# Nanobody mutations against a Clostridium polyendosporum ATPase

The target was the histidine kinase-, DNA gyrase B-, and HSP90-like ATPase from Clostridium polyendosporum, possibly a single domain of it.

Target sequence: MQGTFFTQHLNDDIVSVVENIVLSVADYVESKGISITFDIEIEEKVMAFDLDAMERIILNLLSNSIKFTSSGGSIEVNIYNKVNSIVIIEFSDIYN

Starting nanobody, numbered sequentially along the chain: QVQLQESGGGLVQAGGSLRLSCAASGSDSSGFMWGWYRQAPGKQREFVAISTVVRTYYAGSVKGRFTISRDNAKNTVYLQMNSLEPEDTAVYYCNVIHRLDDYWGQGTQVTVSA

The predicted pose of the binder on its target:
């Protein structure tokens, strides 16, 4: 994708945006017997990002997690800084 | 399955207003993530407005002029478009994300004349 020509960036708190997207589908994921937990090291990070792309990535990761996580398992959403202000968002499957 | 029907497009003079509607059928809409996107001729489809369960987000080019709102009782989302400019001319698409699935309407044409 040539992002800078046609992409509308959101300038907002990426931590809050990720949480809101995950929480918007959490009831469905939990209906599959999978719990969701957050482990968030940073409270807030205002930055520019492509909201449409972010949504699609999160939904794809959650869809894959449902396919590969057994009922009774969990998904942990980790948000933290890595070296020089790179924000990392991880989805980890945790088996019982 | 979710089916979407847009309405409210048309021809309007610059500075005018339009309200787009998108009605959903086939599911209860209380958990929907709604979106409006647009595509002008020769350009890629772009984000306009998104309503999650808790917040709304707008593209910078429309912020302050457009308002997304939802009516869960009618399974309908709206896009109020004020202070329209010729650059807003596009086909506008309704989008829903429900249970990790992505649904799109057929689009409605908005044409803003100078």
């Amino acid at each position: 994708m040539q992002g800078t020509f046609f992409t509308q960036h959101l300038n907002d708190d990426i931590v809050s945006v990720v949480e809101n997207i995950v929480l918007s589908v959490a009831d469905y994921v939990e209906s599959k017997g999978i719990s969701i937990t957050f482990d968030i090291e940073i409270e807030e990070k205002v930055m520019a990002f492509d909201l449409d792309a972010m949504e699609r990535i999160i939904l794809n990761l959650l869809s894959n997690s449902i396919k590969f996580t057994s009922s009774g398992g969990s998904i942990e959403v980790n948000i933290y800084n890595k070296v020089n202000s790179i924000v990392i968002i991880e989805f980890s499957d945790i088996y019982n | 399955q979710v089916q979407l029907q847009e309405s409210g497009g048309g021809l309007v003079q610059a500075g005018g207003s339009l309200r787009l509607s998108c009605a959903a059928s086939g599911s209860d809409s209380s958990g929907f993530m709604w979106g409006w996107y647009r595509q002008a001729p020769g350009k890629q489809r772009e984000f306009v407005a998104i309503s999650t369960v808790v917040r709304t987000y707008y593209a910078g080019s429309v912020k302050g002029r457009f308002t997304i709102s939802r009516d869960n009782a009618k399974n309908t989302v709206y896009l109020q478009m004020n202070s329209l400019e010729p650059e807003d001319t596009a086909v506008y698409y309704c989008n829903v994300i429900h249970r990790l699935d992505d649904y799109w309407g057929q689009g409605t044409q908005v044409t803003v004349s100078a």

All structures and binding effects here were computed rather than measured, so however plausible, they remain predictions.

## 1. Arg55 and Asp102

Mutating the binder's arginine 55 to glycine and aspartate 102 to leucine made the modelled interaction far weaker, and the starting design remained the parent. Arg55 in CDR2 had formed a salt bridge with target Asp12, and Asp102 in CDR3 another with target Arg56. The mutant could not be placed reliably, perhaps because neither neutral replacement could pair with a charge.

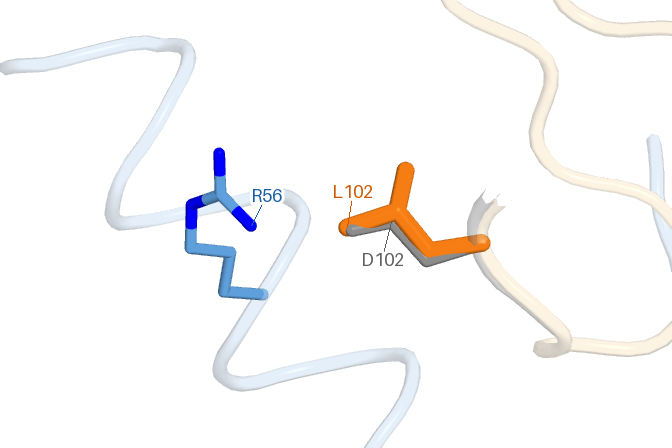
Aspartate 102 to leucine near target Arg56, overlaid on the parent's pose, with the old side chain gray, the new one orange and target residues blue. Each close-up shows one of several predicted models, with close polar atoms joined by dashes; the text goes by what most predictions agree on, which may be fewer bonds.

## 2. Tyr57 and Ala59

With tyrosine 57 changed to proline and alanine 59 to arginine, both in CDR2, the mutant scored far below the parent and was dropped. Tyr57 had lain against target Leu10, Val17 and Leu51 and hydrogen-bonded to Asn20, while Ala59 touched target Gln8. No dependable pose emerged. Proline probably could not cover that hydrophobic patch, and arginine may have crowded Gln8.

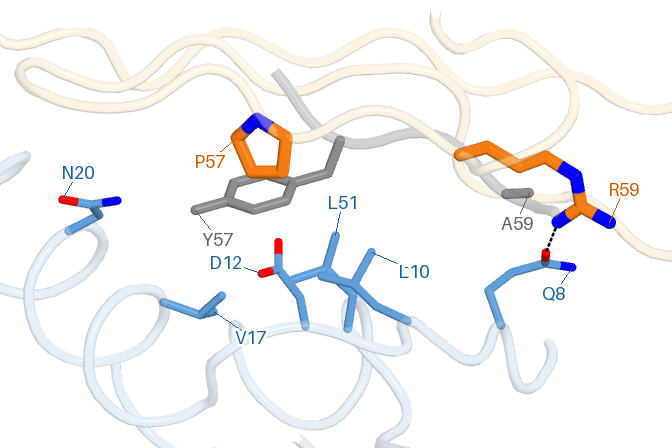
Tyrosine 57 to proline and alanine 59 to arginine, with target Gln8, Leu10, Val17, Asn20 and Leu51.

## 3. Tyr57 and Leu100

Tyrosine 57 to leucine, paired with leucine 100 to phenylalanine, greatly weakened the modelled interaction, so the parent stayed. Leu100 in CDR3 had nestled among the target's helical residues Val25, Tyr28, Leu59, Leu62 and Ser63. The mutant's placement was uncertain, leaving it open whether losing the ring at 57 or adding one at 100 was responsible.

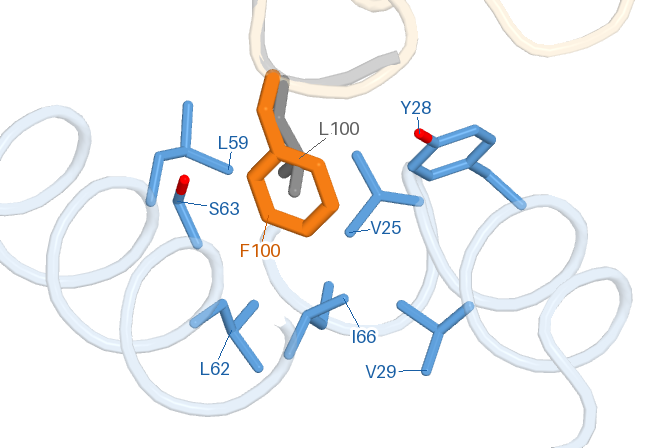
Leucine 100 to phenylalanine, with target Val25, Tyr28, Leu59, Leu62 and Ile66.

## 4. Ile50 and Ile97

The mutant combining isoleucine 50 to leucine with isoleucine 97 to arginine scored below the parent and was not kept. Ile50 in CDR2 had touched target Leu51, and Ile97 in CDR3 had rested against target Glu55 and Leu59. No trustworthy complex was obtained. Arginine may have suited nonpolar Leu59 poorly, although the altered branching at 50 could also have mattered.

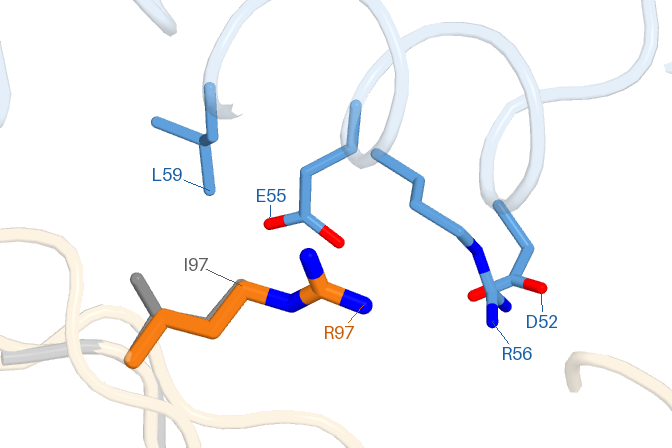
Isoleucine 97 to arginine, with target Asp52, Glu55, Arg56 and Leu59.

## 5. Thr52 and Leu100

The modelled interaction became far weaker when threonine 52 was changed to asparagine and leucine 100 to arginine, and both mutations were discarded. Thr52 in CDR2 had only grazed target Asn20 and Ser24, whereas Leu100 had occupied a largely hydrophobic pocket. The pose was unresolved, but the cost of putting a charge in that pocket seemed the likelier cause.

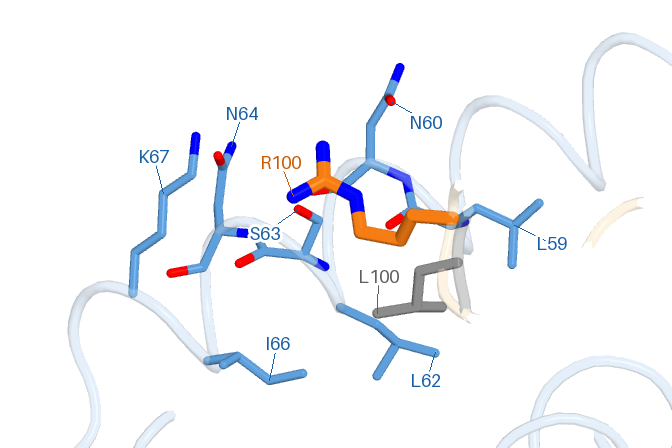
Leucine 100 to arginine, overlaid on the parent's pose near target Leu59, Leu62, Ser63 and Ile66.

## 6. Ile50 and Arg99

Changing isoleucine 50 to arginine and arginine 99 to glutamate strengthened the modelled interaction, and this mutant became the parent. Arg50 traded the contact with target Leu51 for a salt bridge to Glu55, though it also approached the like charge of target Arg56. In CDR3, Glu99 leaned on target Tyr28 as Arg99 had, while Leu100 lost touch with target Leu59. The new ion pair was a plausible source of the gain, but neither mutation was tested alone.

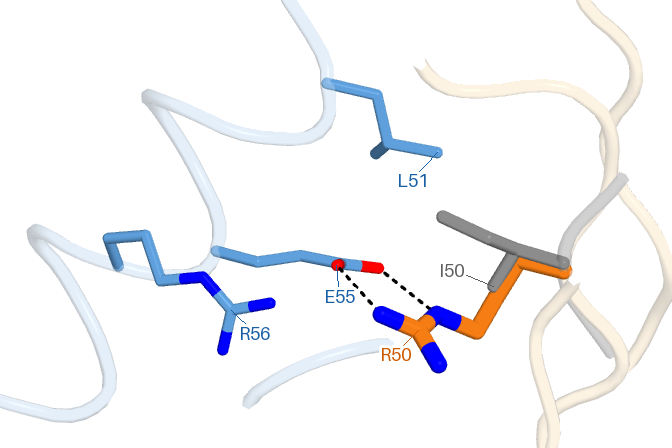
Isoleucine 50 to arginine, with target Leu51, Glu55 and Arg56.

## 7. Met33 and Glu99

Methionine 33 to aspartate, together with glutamate 99 to aspartate, scored far below the parent, which was retained. Met33 in CDR1 had contacted target Ser24, and Glu99 target Tyr28. The mutant had no credible pose. Asp33 may have brought an unfavorable charge near target Glu55, and Asp99 may have been too short to lie along the Tyr28 ring.

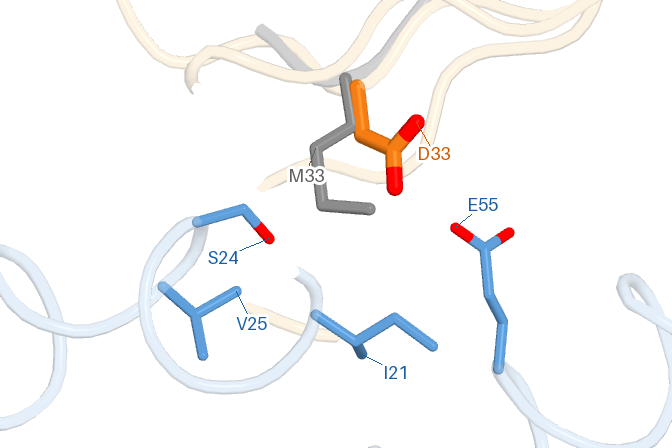
Methionine 33 to aspartate, with target Ile21, Ser24, Val25 and Glu55.

## 8. Thr52 and Ile97

Threonine 52 to isoleucine and isoleucine 97 to valine left the modelled interaction essentially unchanged, and neither was adopted. Where Thr52 had brushed target Ser24, Ile52 sat against target Asn20 and Ile21, and Val97 preserved the contact with target Leu59. Binder Met33 gained target Ile21 and Glu55, and binder Arg50 reached target Leu51, but binder Val54 left target Asn20. The added contacts did not explain the level outcome.

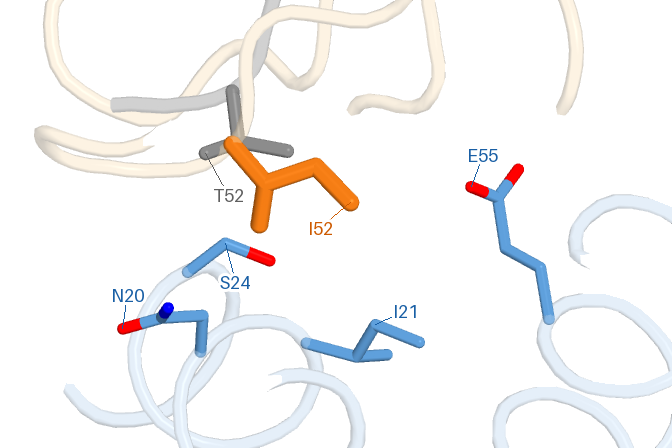
Threonine 52 to isoleucine, with target Asn20, Ile21, Ser24 and Glu55.

## 9. Arg50 and Tyr57

A much weaker modelled interaction followed the mutation of arginine 50 to asparagine and tyrosine 57 to aspartate, so the parent stood. No convincing placement was found. Asparagine could not replace the salt bridge to target Glu55, and aspartate put a short acid where a ring had covered target Leu10, Val17 and Leu51, close to Asp12. Either loss might have been enough.

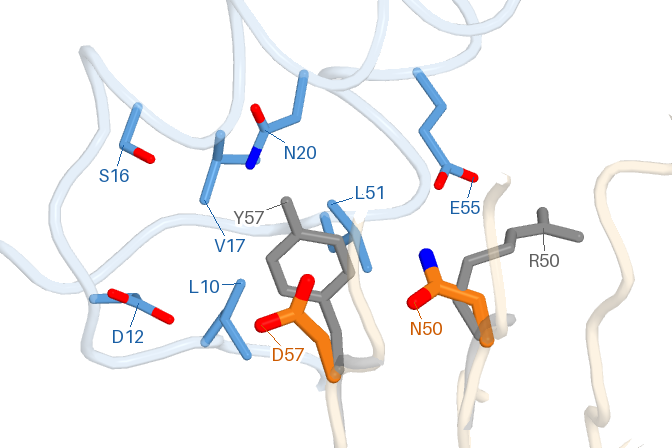
Arginine 50 to asparagine and tyrosine 57 to aspartate, overlaid on the parent's pose near target Leu10, Asp12, Val17, Leu51 and Glu55.

## 10. Arg55 and Ile97

Arginine 55 to histidine with isoleucine 97 to glutamate scored far below the parent and was set aside. The binding geometry could not be established. Histidine, shorter and mostly neutral, probably could not maintain the salt bridge to target Asp12. Glutamate replaced a hydrophobic contact with target Leu59 by a charge that target Glu55 may have repelled.

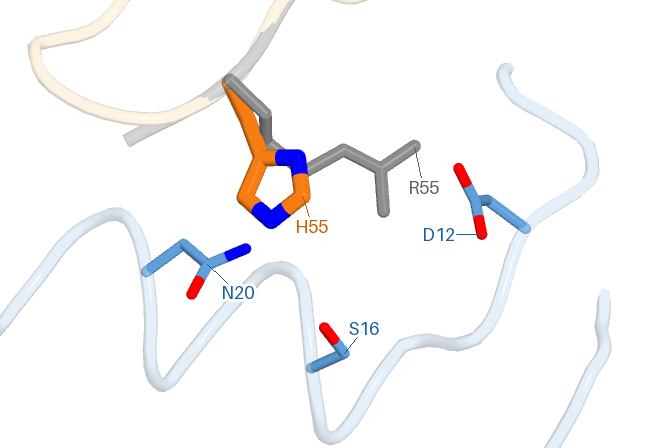
Arginine 55 to histidine, overlaid on the parent's pose near target Asp12, Ser16 and Asn20.

## 11. Thr52 and Leu100

When threonine 52 became isoleucine and leucine 100 became phenylalanine, the modelled interaction grew stronger, giving a new parent. Phe100 kept target Val25, Tyr28, Leu62 and Ser63 and extended to Leu59 and Ile66. Ile52 again met target Asn20 and Ile21, with the same shifts at binder Met33, Arg50 and Val54 as in mutant 8. Binder Tyr57 lost target Leu51 and its hydrogen bond to Asn20.

Since Ile52 had brought no net gain alongside Val97, fuller occupation of the pocket by Phe100 was the likelier explanation, though it was not isolated. The result also cast suspicion on Leu57 in mutant 3.

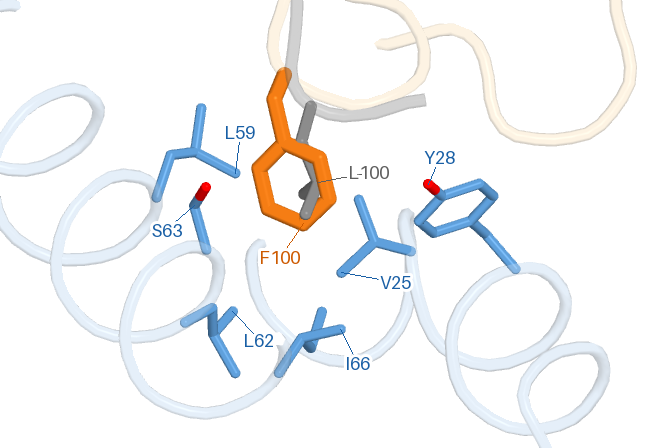
Leucine 100 to phenylalanine, with target Val25, Tyr28, Leu59, Leu62, Ser63 and Ile66.

## 12. Tyr57 and Phe100

The mutant carrying tyrosine 57 to phenylalanine and phenylalanine 100 to isoleucine scored far below the parent and went no further. Phe57 retained the tyrosine's contacts with target Leu10, Asp12 and Val17. Ile100, however, touched only target Tyr28, and binder Val53 lost target Leu23. The vacated pocket suggested that isoleucine, which branches close to the backbone, lacked the reach of leucine or phenylalanine.

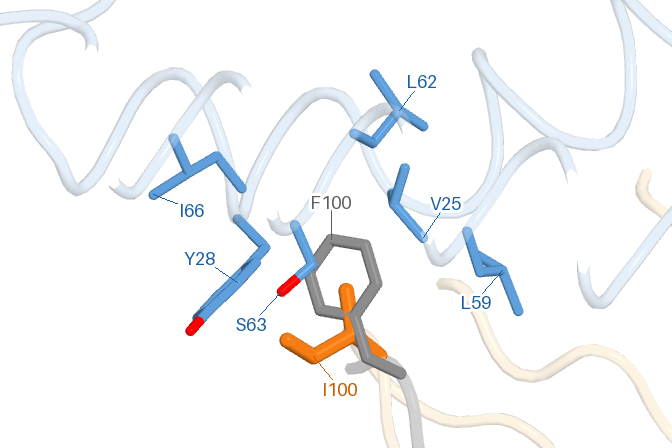
Phenylalanine 100 to isoleucine, with target Val25, Tyr28, Leu59, Leu62, Ser63 and Ile66.

## 13. Tyr57 and Glu99

Tyrosine 57 to phenylalanine and glutamate 99 to leucine scored above the parent, and the mutant took its place. Phe57 added target Leu51 to Leu10, Asp12 and Val17, while Leu99 added target Val25 to Tyr28. Binder Val54 gained a backbone hydrogen bond to target Asn20, and binder Met33 lost target Ile21. Both mutations plausibly improved hydrophobic burial, and the hydroxyl at 57, already parted from Asn20, appeared dispensable.

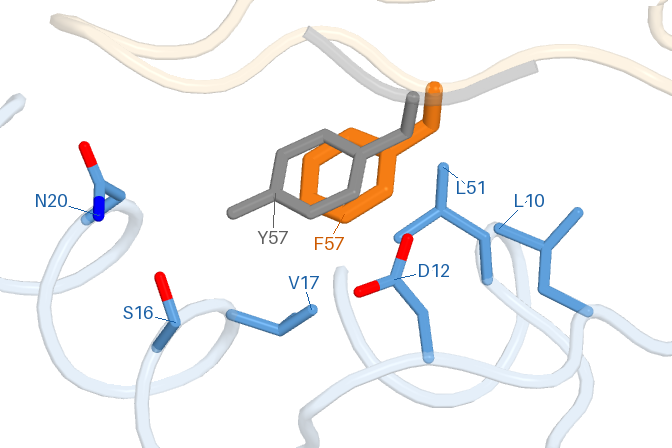
Tyrosine 57 to phenylalanine, with target Leu10, Asp12, Val17, Asn20 and Leu51.

## 14. Val53 and Tyr58

The modelled interaction held about steady with valine 53 changed to threonine and tyrosine 58 to phenylalanine, both in CDR2, and the parent was kept. Thr53 stayed against target Asn20 and hydrogen-bonded to its backbone, but gave up Leu23 and Ser24. Binder Met33 regained target Ile21, and either ring at 58 merely skimmed target Leu10. The polar gain may have offset the lost packing.

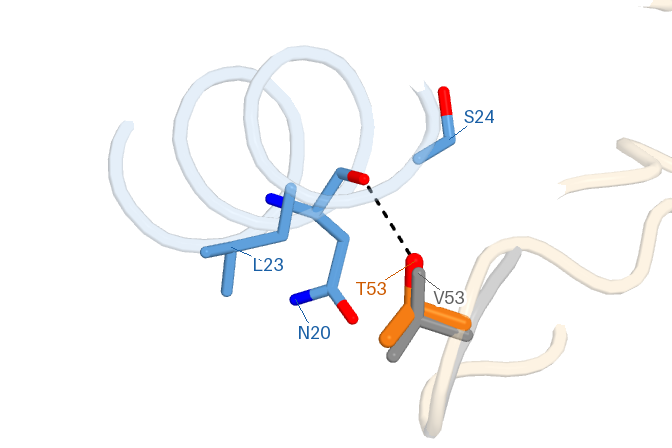
Valine 53 to threonine, with target Asn20, Leu23 and Ser24.

## 15. Gly31 and Ile97

Glycine 31 to valine plus isoleucine 97 to phenylalanine made the modelled interaction much weaker, and the pair was rejected. Gly31 in CDR1 had been at the fringe of target Ser24, with Ile97 against target Leu59. The mutant's pose was unreliable. A ring may have been too bulky where isoleucine and valine had fitted, or Val31 may have strained its loop.

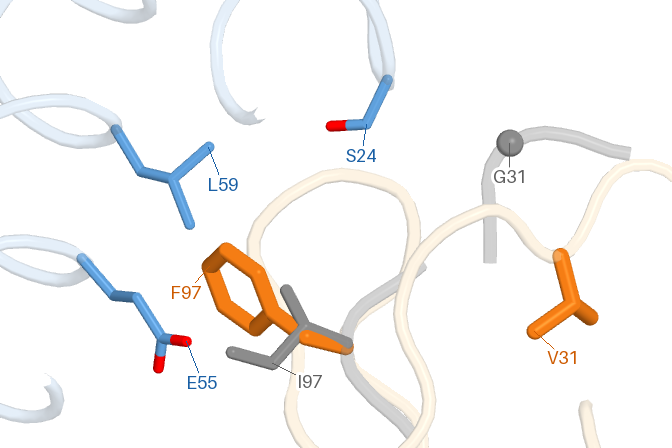
Glycine 31 to valine and isoleucine 97 to phenylalanine, overlaid on the parent's pose near target Ser24, Glu55 and Leu59.

## 16. Arg50 and Leu99

With arginine 50 mutated to glycine and leucine 99 to isoleucine, the mutant scored far below the parent, which stayed in place. No well-defined complex resulted. Glycine removed the side chain that had touched target Leu51 and paired with Glu55, probably leaving a gap. Isoleucine may also have fitted target Val25 and Tyr28 less well than leucine.

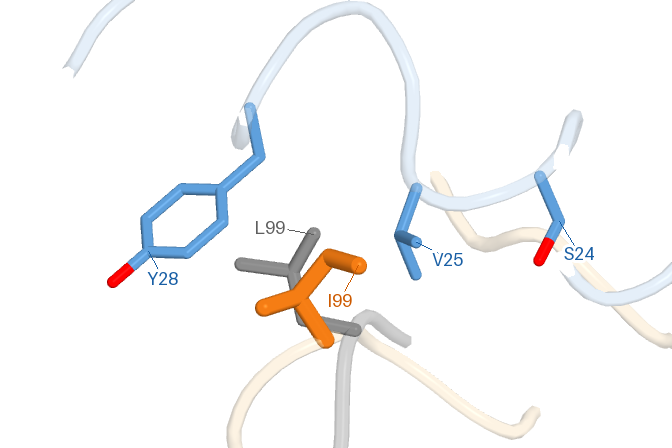
Leucine 99 to isoleucine, overlaid on the parent's pose near target Ser24, Val25 and Tyr28.

## The best design and what the target wanted

Mutant 13 was the best overall, combining Arg50, Ile52, Phe57, Leu99 and Phe100. Its modelled interaction was far stronger than that of the starting design, although the interface was predicted with only moderate confidence.

Final sequence: QVQLQESGGGLVQAGGSLRLSCAASGSDSSGFMWGWYRQAPGKQREFVARSIVVRTFYAGSVKGRFTISRDNAKNTVYLQMNSLEPEDTAVYYCNVIHLFDDYWGQGTQVTVSA

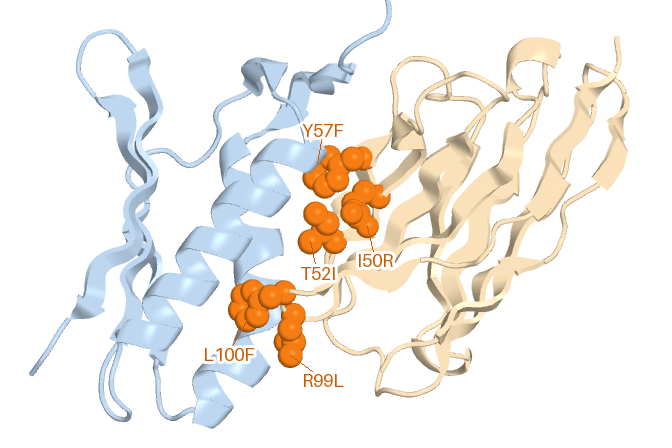
The final complex, with the target pale blue, the binder pale orange and side chains that differ from the start as orange spheres.

The predictions favored aromatic side chains at binder positions 100 and 57. Phe100 filled the pocket lined by target Val25, Tyr28, Leu59, Ser63 and Ile66, and Phe57 covered target Leu10, Val17 and Leu51. Aliphatic residues complemented them: leucine at 99 against target Val25 and Tyr28, isoleucine or valine at 97 against Leu59, and isoleucine at 52 against Asn20 and Ile21.

Among polar contacts, the models favored binder Arg50 and Arg55 opposite target Glu55 and Asp12. Binder framework residues Tyr37 and Glu46 supplied hydrogen bonds to target Asp52 and Gln8 in both the starting and final designs.

The predictions argued against charge or bulk at 97, arginine or isoleucine at 100, nonaromatic residues at 57, and shortening either arginine. Because every mutant carried two mutations, these preferences were inferences rather than isolated effects.